A phenylalanine on a helix of the target offered a broad, nonpolar ring for a binder to lean against, while a nearby loop presented an arginine and an aspartate. The target was an anti-anti-sigma factor from Stenotrophobium rhamnosiphilum, and the binder was a 120-residue nanobody. All structures here were computer models, and all binding outcomes were predictions drawn from them, not measurements.

Target sequence: MANSMTTLPTTLSFSTVSALLPQADTLIASGALDLSGVTRADSAGISLLLELNRRAQARGVQLRMTGANEQIRSLLSFFGLDEILTLA

Starting nanobody, numbered sequentially rather than by an antibody scheme: QVQLQESGGGLVQPGGSLRLSCAASGSDATILIIGWYRQAPGKQREQVATIRSTGLINYADSVKGRFTISRDNAKNTVYLQMNSLKPEDTAVYYCNAVYEYPDGIYFASWGQGTQVTVSS

The two are predicted to dock like this:
Amino acid sequence: MANSMTTLPTTLSFSTVSALLPQADTLIASGALDLSGVTRADSAGISLLLELNRRAQARGVQLRMTGANEQIRSLLSFFGLDEILTLA
Amino acid sequence: QVQLQESGGGLVQPGGSLRLSCAASGSDATILIIGWYRQAPGKQREQVATIRSTGLINYADSVKGRFTISRDNAKNTVYLQMNSLKPEDTAVYYCNAVYEYPDGIYFASWGQGTQVTVSS
């Protein structure tokens, strides 16, 4: 397993998404994505979460987003993603 | 990071009024949406009222006609006027803002909360 980025960075941004996207299949393999280290994002970071969810759905898996703190939950709600993503 | 400080909570009789304030400070960020949420014991936190930077206001159905959100940009403060208060309005009221820094990073902040108790 190419496990160079199994933990999401504090900032999900343009600069970090390019390293994470090639690892998408690895990131969603367990059916859970740990957001506990994430505190902020830009639009590229938001798009990454949507893309990971779409790839999981294509595999017939409901991707569980775990550990989101209150700050990231507010951010996701602002973008309407709490209706799309499964926040555990 | 934007800091939010609530004030104005307290004990009030049914039918009474309170005005909550949320002062925002501490950042070059642009606030995109700011407003009020509440959490009663044993319940999930719920949206009460929000105002977007565009001026668009949204209220929970349970408070429409009784609560009014407003904003004083000169003081960087958001208010919640609560009229015709009911026992079911008893909760800790939290201020929340989502904001964007100049480099395009989004962030969110919560206040510490202010208690509102509606009881005879």
């Amino acid at each position: 397993m190419a496990n160079s980025m199994t933990t999401l960075p504090t900032t999900l941004s343009f600069s970090t998404v390019s390293a994470l996207l090639p690892q998408a299949d690895t990131l969603i393999a367990s059916g859970a994505l740990d957001l506990s280290g994430v505190t902020r994002a830009d639009s590229a970071g938001i798009s990454l979460l949507l893309e990971l969810n779409r790839r999981a759905q294509a595999r017939g898996v409901q991707l569980r987003m775990t550990g989101a703190n209150e700050q990231i939950r507010s951010l996701l709600s602002f973008f309407g993603l709490d209706e799309i993503l499964t926040l555990a | 990071q934007v800091q939010l400080q609530e004030s104005g909570g307290g004990l009030v009789q049914p039918g009474g009024s309170l005005r909550l304030s949320c002062a925002a400070s501490g950042s070059d960020a642009t606030i995109l949406i700011i407003g009020w949420y509440r959490q009663a014991p044993g319940k999930q936190r719920e949206q009460v009222a929000t105002i977007r930077s565009t001026g668009l206001i949204n209220y929970a159905d349970s408070v429409k006609g009784r609560f009014t959100i407003s904003r004083d940009n000169a003081k960087n403060t958001v208010y919640l006027q609560m009229n015709s208060l009911k026992p079911e309005d008893t909760a800790v009221y939290y201020c929340n803002a989502v904001y964007e820094y100049p480099d395009g990073i989004y962030f969110a902040s919560w206040g510490q909360g202010t208690q509102v108790t509606v009881s005879s």

In the starting model, the binder's CDR1, CDR2 and CDR3 loops converged on target Phe78. CDR3 also reached the target loop from Thr39 to Asp42, and framework residues met target Glu70 and Ser74. Each variant was made from, and compared with, the best design so far, called the template.

The mutation I57T, in CDR2, gave a predicted loss. Binder Ile57 had no steady contact with the target, and the variant could not be placed on the target with confidence, so the contacts offered no explanation.

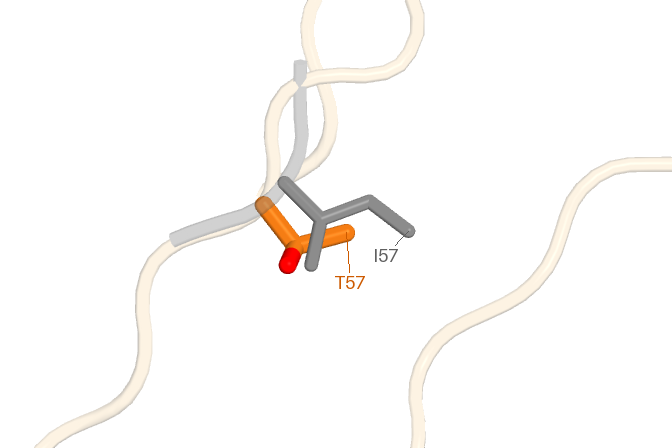
I57T, with no target residue near enough to draw; close-ups show old side chains in gray, new ones in orange and target residues in blue. Dashes in these pictures mark polar contacts in a single prediction; the discussion ignores those that don't recur across predictions.

Together, L32Q in CDR1 and R52L in CDR2 were disfavored by the calculation. Both original side chains had rested against target Phe78. One position became more polar and the other less so, but without a reliable pose neither could be singled out.

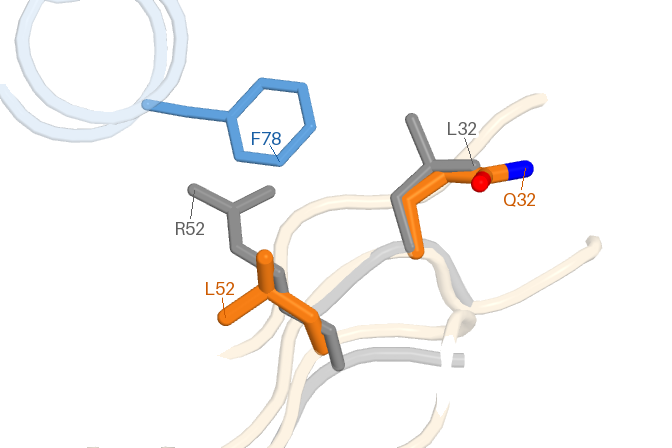
L32Q and R52L beside target Phe78, with the variant laid onto the template's pose.

Predicted affinity was lower with the CDR3 pair V98Y and Y106L. Binder Val98 had lain against target Ser74 and Phe78. Binder Tyr106 had made a backbone-to-backbone hydrogen bond with target Ala41 and touched Asp42, Leu75 and Phe79. The new pose was uncertain; crowding at 98 or the missing ring at 106 could have been responsible.

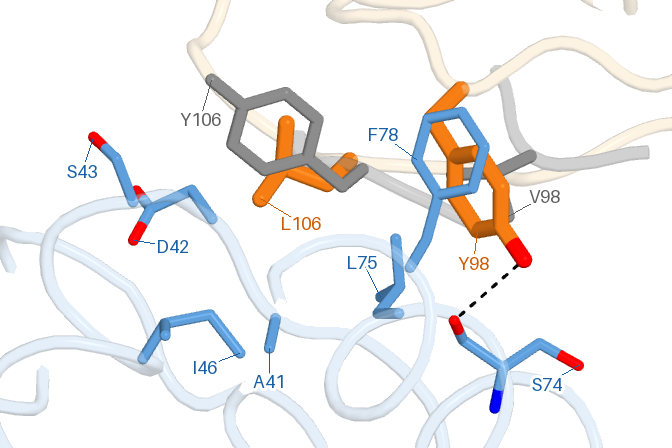
V98Y and Y106L near target Ala41, Ser74, Leu75 and Phe78.

A variant carrying Y106K and A108S was less likely to bind, by the model. Binder Ala108, also in CDR3, had sat against target Gln71. No dependable pose emerged. A charged lysine seemed a poor match for target Leu75 and Phe79, though its effect was not isolated.

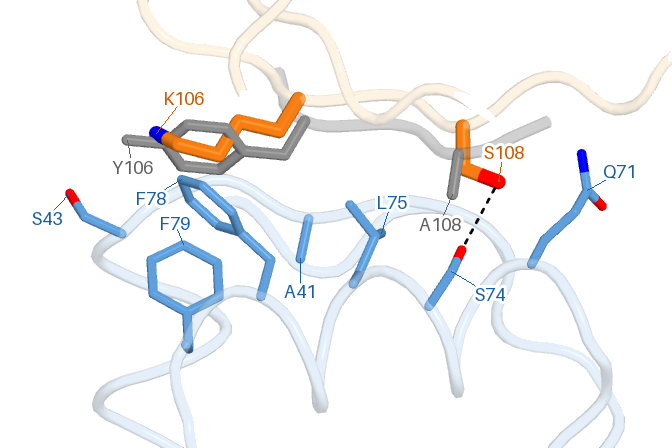
Y106K and A108S near target Ala41, Gln71, Leu75 and Phe79.

On its own, A108T was predicted to destabilize the complex. Threonine branches close to the backbone and may have been too bulky where alanine met target Gln71, but the model was too uncertain to show this.

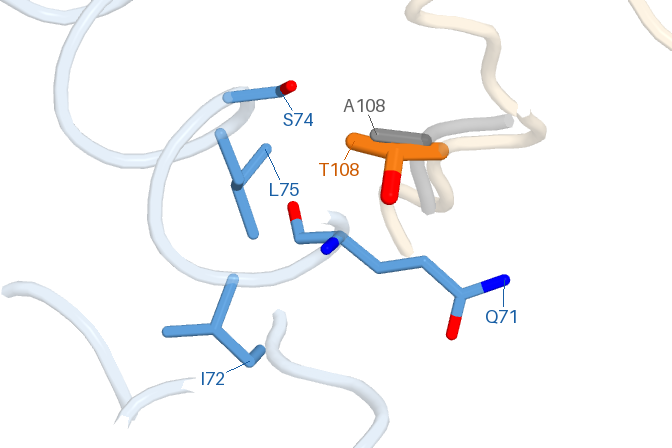
A108T beside target Gln71, Ser74 and Leu75.

G104K, in CDR3, brought a predicted loss. Binder Gly104 had only grazed target Ala41 and Asp42, and the lysine variant found no convincing pose. Glycine permits backbone angles that other residues resist, so the loop's shape may have suffered.

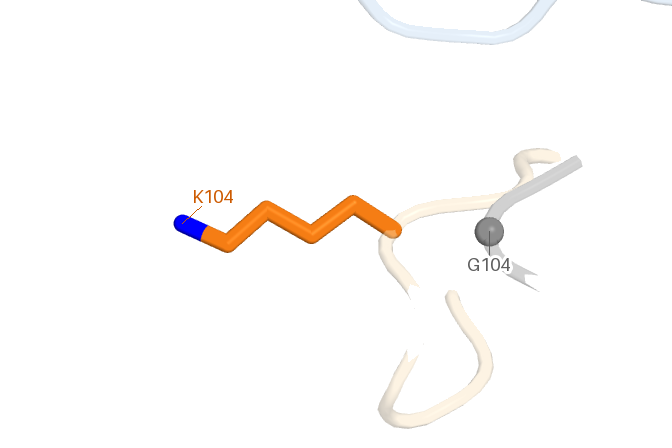
G104K, with no target residue close enough to be drawn.

The calculation disfavored R52K. Lysine kept the positive charge but lacked arginine's flat guanidinium group, which can lie against a ring such as target Phe78. That explanation remained an inference, as the variant's placement was unreliable.

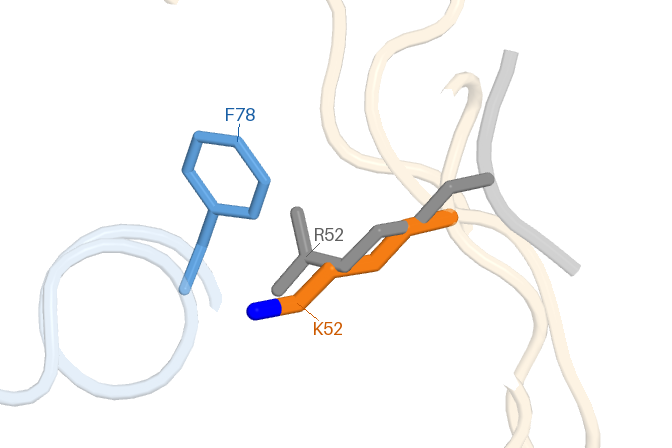
R52K beside target Phe78.

With N96I, in CDR3, predicted affinity was lower. Binder Asn96 had hydrogen-bonded to target Ser74, which an isoleucine side chain cannot do. The pose was unresolved, but leaving that hydroxyl without its partner was a plausible cost.

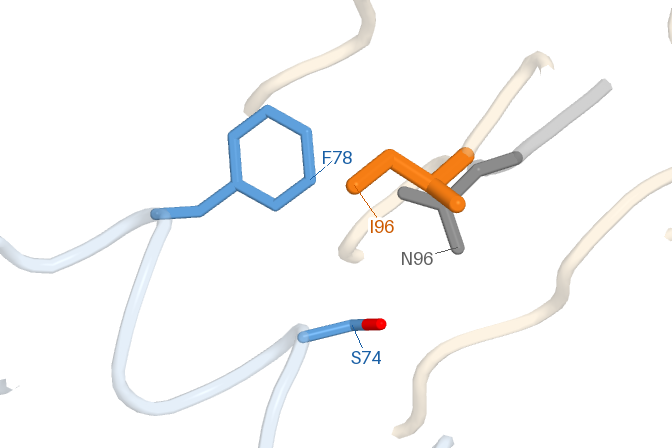
N96I near target Ser74 and Phe78.

Combining F107E and A108L in CDR3 was predicted to destabilize the complex. Binder Phe107 had rested on target Thr39 and Arg40, and Ala108 on Gln71. The pair added charge and bulk side by side, and with no trustworthy pose their effects could not be separated.

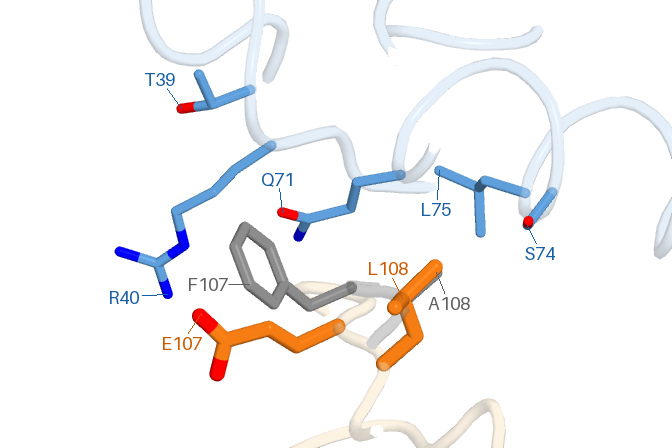
F107E and A108L near target Thr39, Arg40 and Gln71.

I33T, in CDR1, produced a large predicted gain and became the template. Both isoleucine and threonine lay against target Phe78, so the contacts did not explain the difference. A more polar side chain may have suited the ring's surroundings or the binder's own loop.

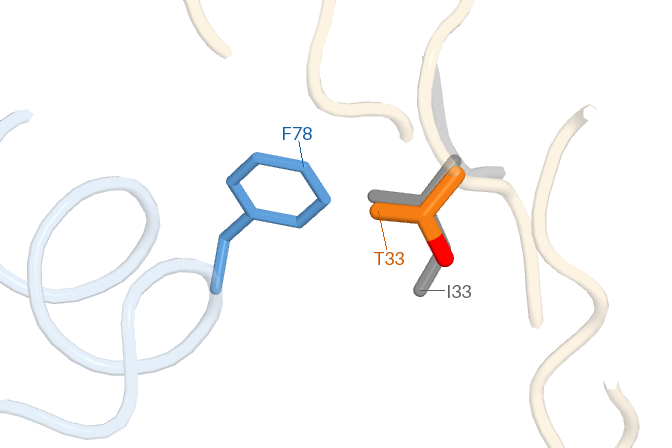
I33T beside target Phe78.

Y106G made the nanobody far less likely to bind, by the model. In this template, binder Tyr106 bonded through its backbone to target Ala41 and touched Asp42, Ser43, Leu75 and Phe79. Glycine left no side chain to span the target's loop and helix, probably explaining why no credible pose remained.

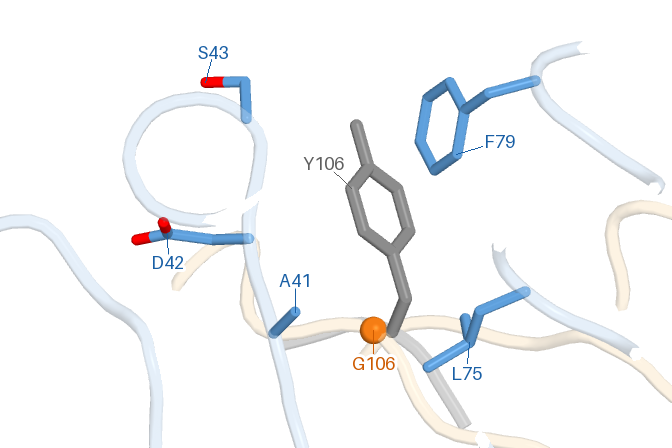
Y106G near target Ala41, Asp42, Ser43, Leu75 and Phe79.

Predicted affinity was much lower after G104L, and the pose was again uncertain. Glycine had hardly met target Ala41 and Asp42. Since both a charged and a nonpolar replacement had fared poorly, the position probably needed glycine's flexibility or small size.

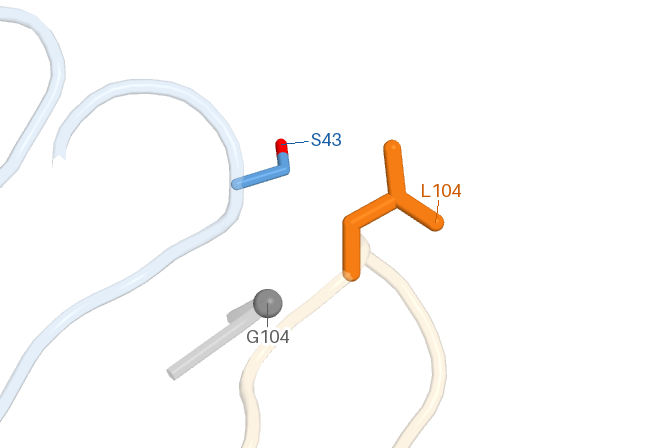
G104L near target Ser43.

F107E alone was strongly favored by the calculation and joined Thr33 in the template. Phenylalanine had simply leaned on target Arg40 and Gln71. Glutamate still lay against Arg40, but added a salt bridge to it and a hydrogen bond to Gln71, apparently a better match for these polar neighbors.

Elsewhere, binder Trp110 traded its hydrogen bond to target Ser74 for one to the Glu70 backbone and settled against both residues, while binder Val98 lost touch with Ser74 and Tyr106 with Ser43. The earlier loss with F107E might have reflected the accompanying Leu108, although that variant also lacked Thr33.

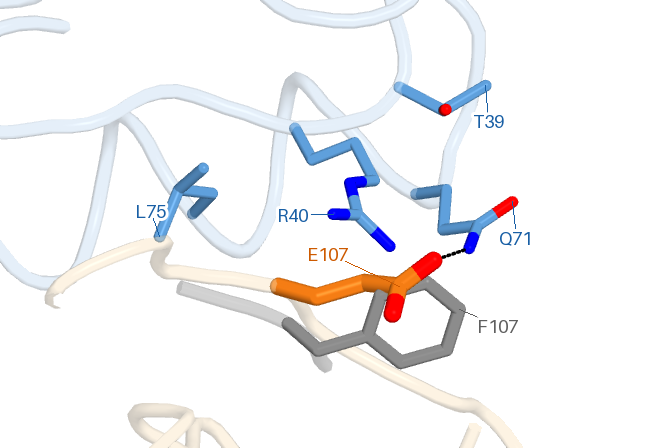
F107E near target Thr39, Arg40, Gln71 and Leu75.

T33Y with A108S left predicted affinity about the same, and the template stood. Tyrosine met target Phe78 as threonine had. Binder Ala108 had used its backbone to hydrogen-bond with target Gln71; serine bonded to the Gln71 backbone and to Ser74, while binder Glu107 lost its bond to Gln71. New hydrogen bonds thus brought no net benefit, though the two mutations might have offset each other.

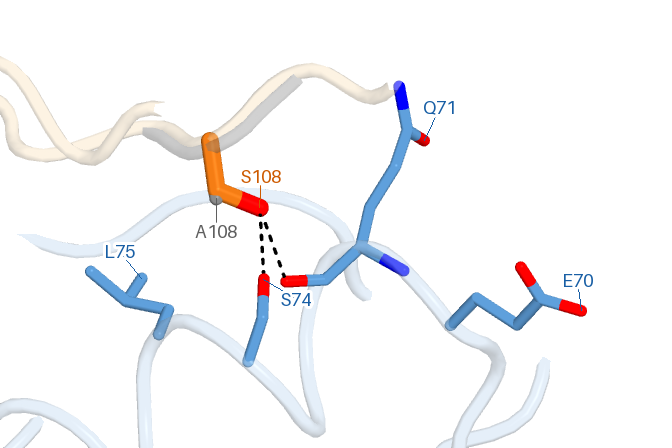
A108S near target Glu70, Gln71, Ser74 and Leu75.

The calculation was essentially indifferent to L32R, which was not kept. Arginine lay against target Phe78 just as leucine had, suggesting that either could cover the ring. Nearby, binder Val98 regained target Ser74, Tyr106 exchanged Asp42 for Phe78, Glu107 lost its Gln71 bond, and Trp110 drew away from Ser74.

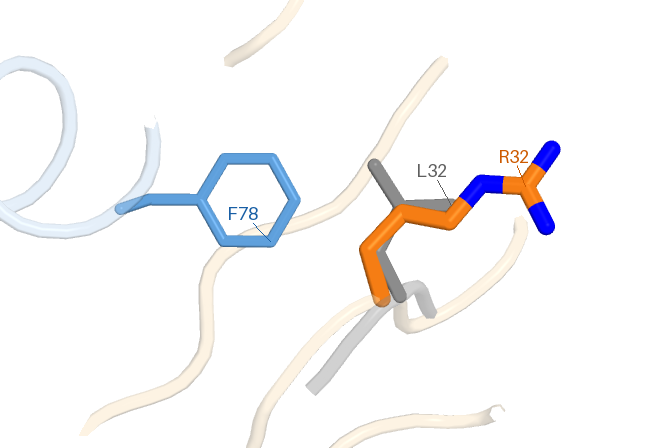
L32R beside target Phe78.

Y106F gave neither a clear predicted gain nor a loss, so tyrosine stayed. Phenylalanine preserved the backbone bond to target Ala41 and the contacts with Asp42, Leu75 and Phe79. The ring therefore appeared to matter and the hydroxyl to be dispensable.

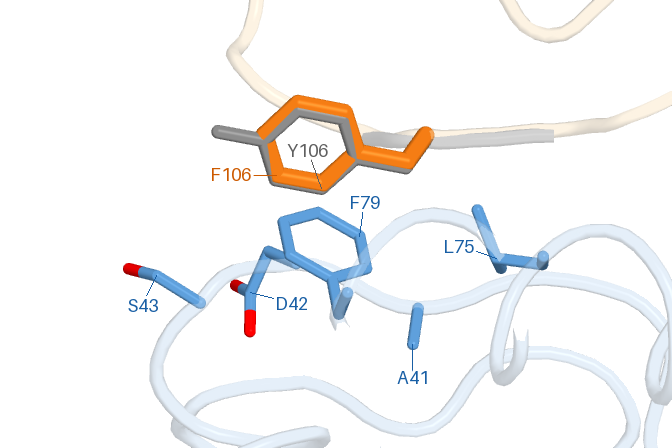
Y106F near target Ala41, Asp42, Leu75 and Phe79.

Pairing G104L with Y106G was predicted to destabilize the complex greatly. Binder Gly106 kept the backbone bond to target Ala41 but lost the contacts with Asp42, Leu75 and Phe79. Leu104 merely brushed Ala41 and Asp42, and binder Ile105 lost contact with Asp42. Each mutation had been costly alone, and the backbone bond was evidently not enough to compensate.

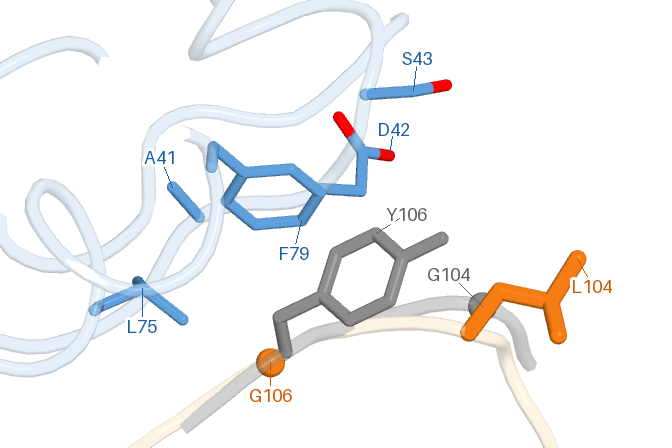
G104L and Y106G near target Ala41, Asp42, Ser43, Leu75 and Phe79.

With T33Q and the CDR3 mutation Y99Q, the nanobody was more likely to bind, by the model, and both were carried forward. Gln33 took over threonine's contact with target Phe78, position 99 had no steady target contact before or after, and binder Glu107 lost its bond to Gln71. These contacts did not account for the gain, and neither mutation could be credited alone.

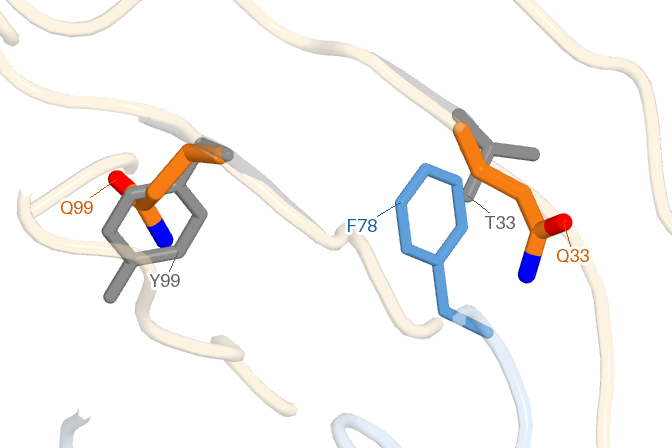
T33Q and Y99Q, with target Phe78 drawn.

That variant was the best overall. It differed from the start by I33Q, Y99Q and F107E, with much higher predicted affinity and a confidently modeled interface.

Final sequence: QVQLQESGGGLVQPGGSLRLSCAASGSDATILQIGWYRQAPGKQREQVATIRSTGLINYADSVKGRFTISRDNAKNTVYLQMNSLKPEDTAVYYCNAVQEYPDGIYEASWGQGTQVTVSS

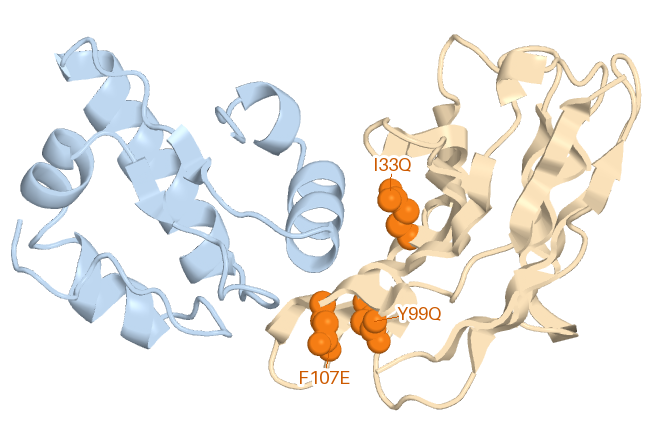
The final complex, with the target in pale blue, the binder in pale orange and side chains that differ from the start as orange spheres.

The predictions favored a binder that surrounded target Phe78 with positions 32, 33, 52 and 98. Leucine or arginine served at 32, and the best designs had polar threonine or glutamine at 33. Val98 stayed, and arginine, which finally also hydrogen-bonded to the Phe78 backbone, was preferred to lysine at 52. Binder position 106 needed an aromatic ring against target Leu75 and Phe79, alongside its backbone bond to Ala41. Glutamate was favored at 107 beside target Arg40, although the final model showed only close contact and no salt bridge. Binder Asn96 supplied a hydrogen bond to target Ser74, while framework Arg45 and Trp110, never varied, met Glu70.

The calculations argued against replacing binder Gly104, removing the ring at 106, putting a nonpolar residue at 96, or going larger than alanine or serine at 108.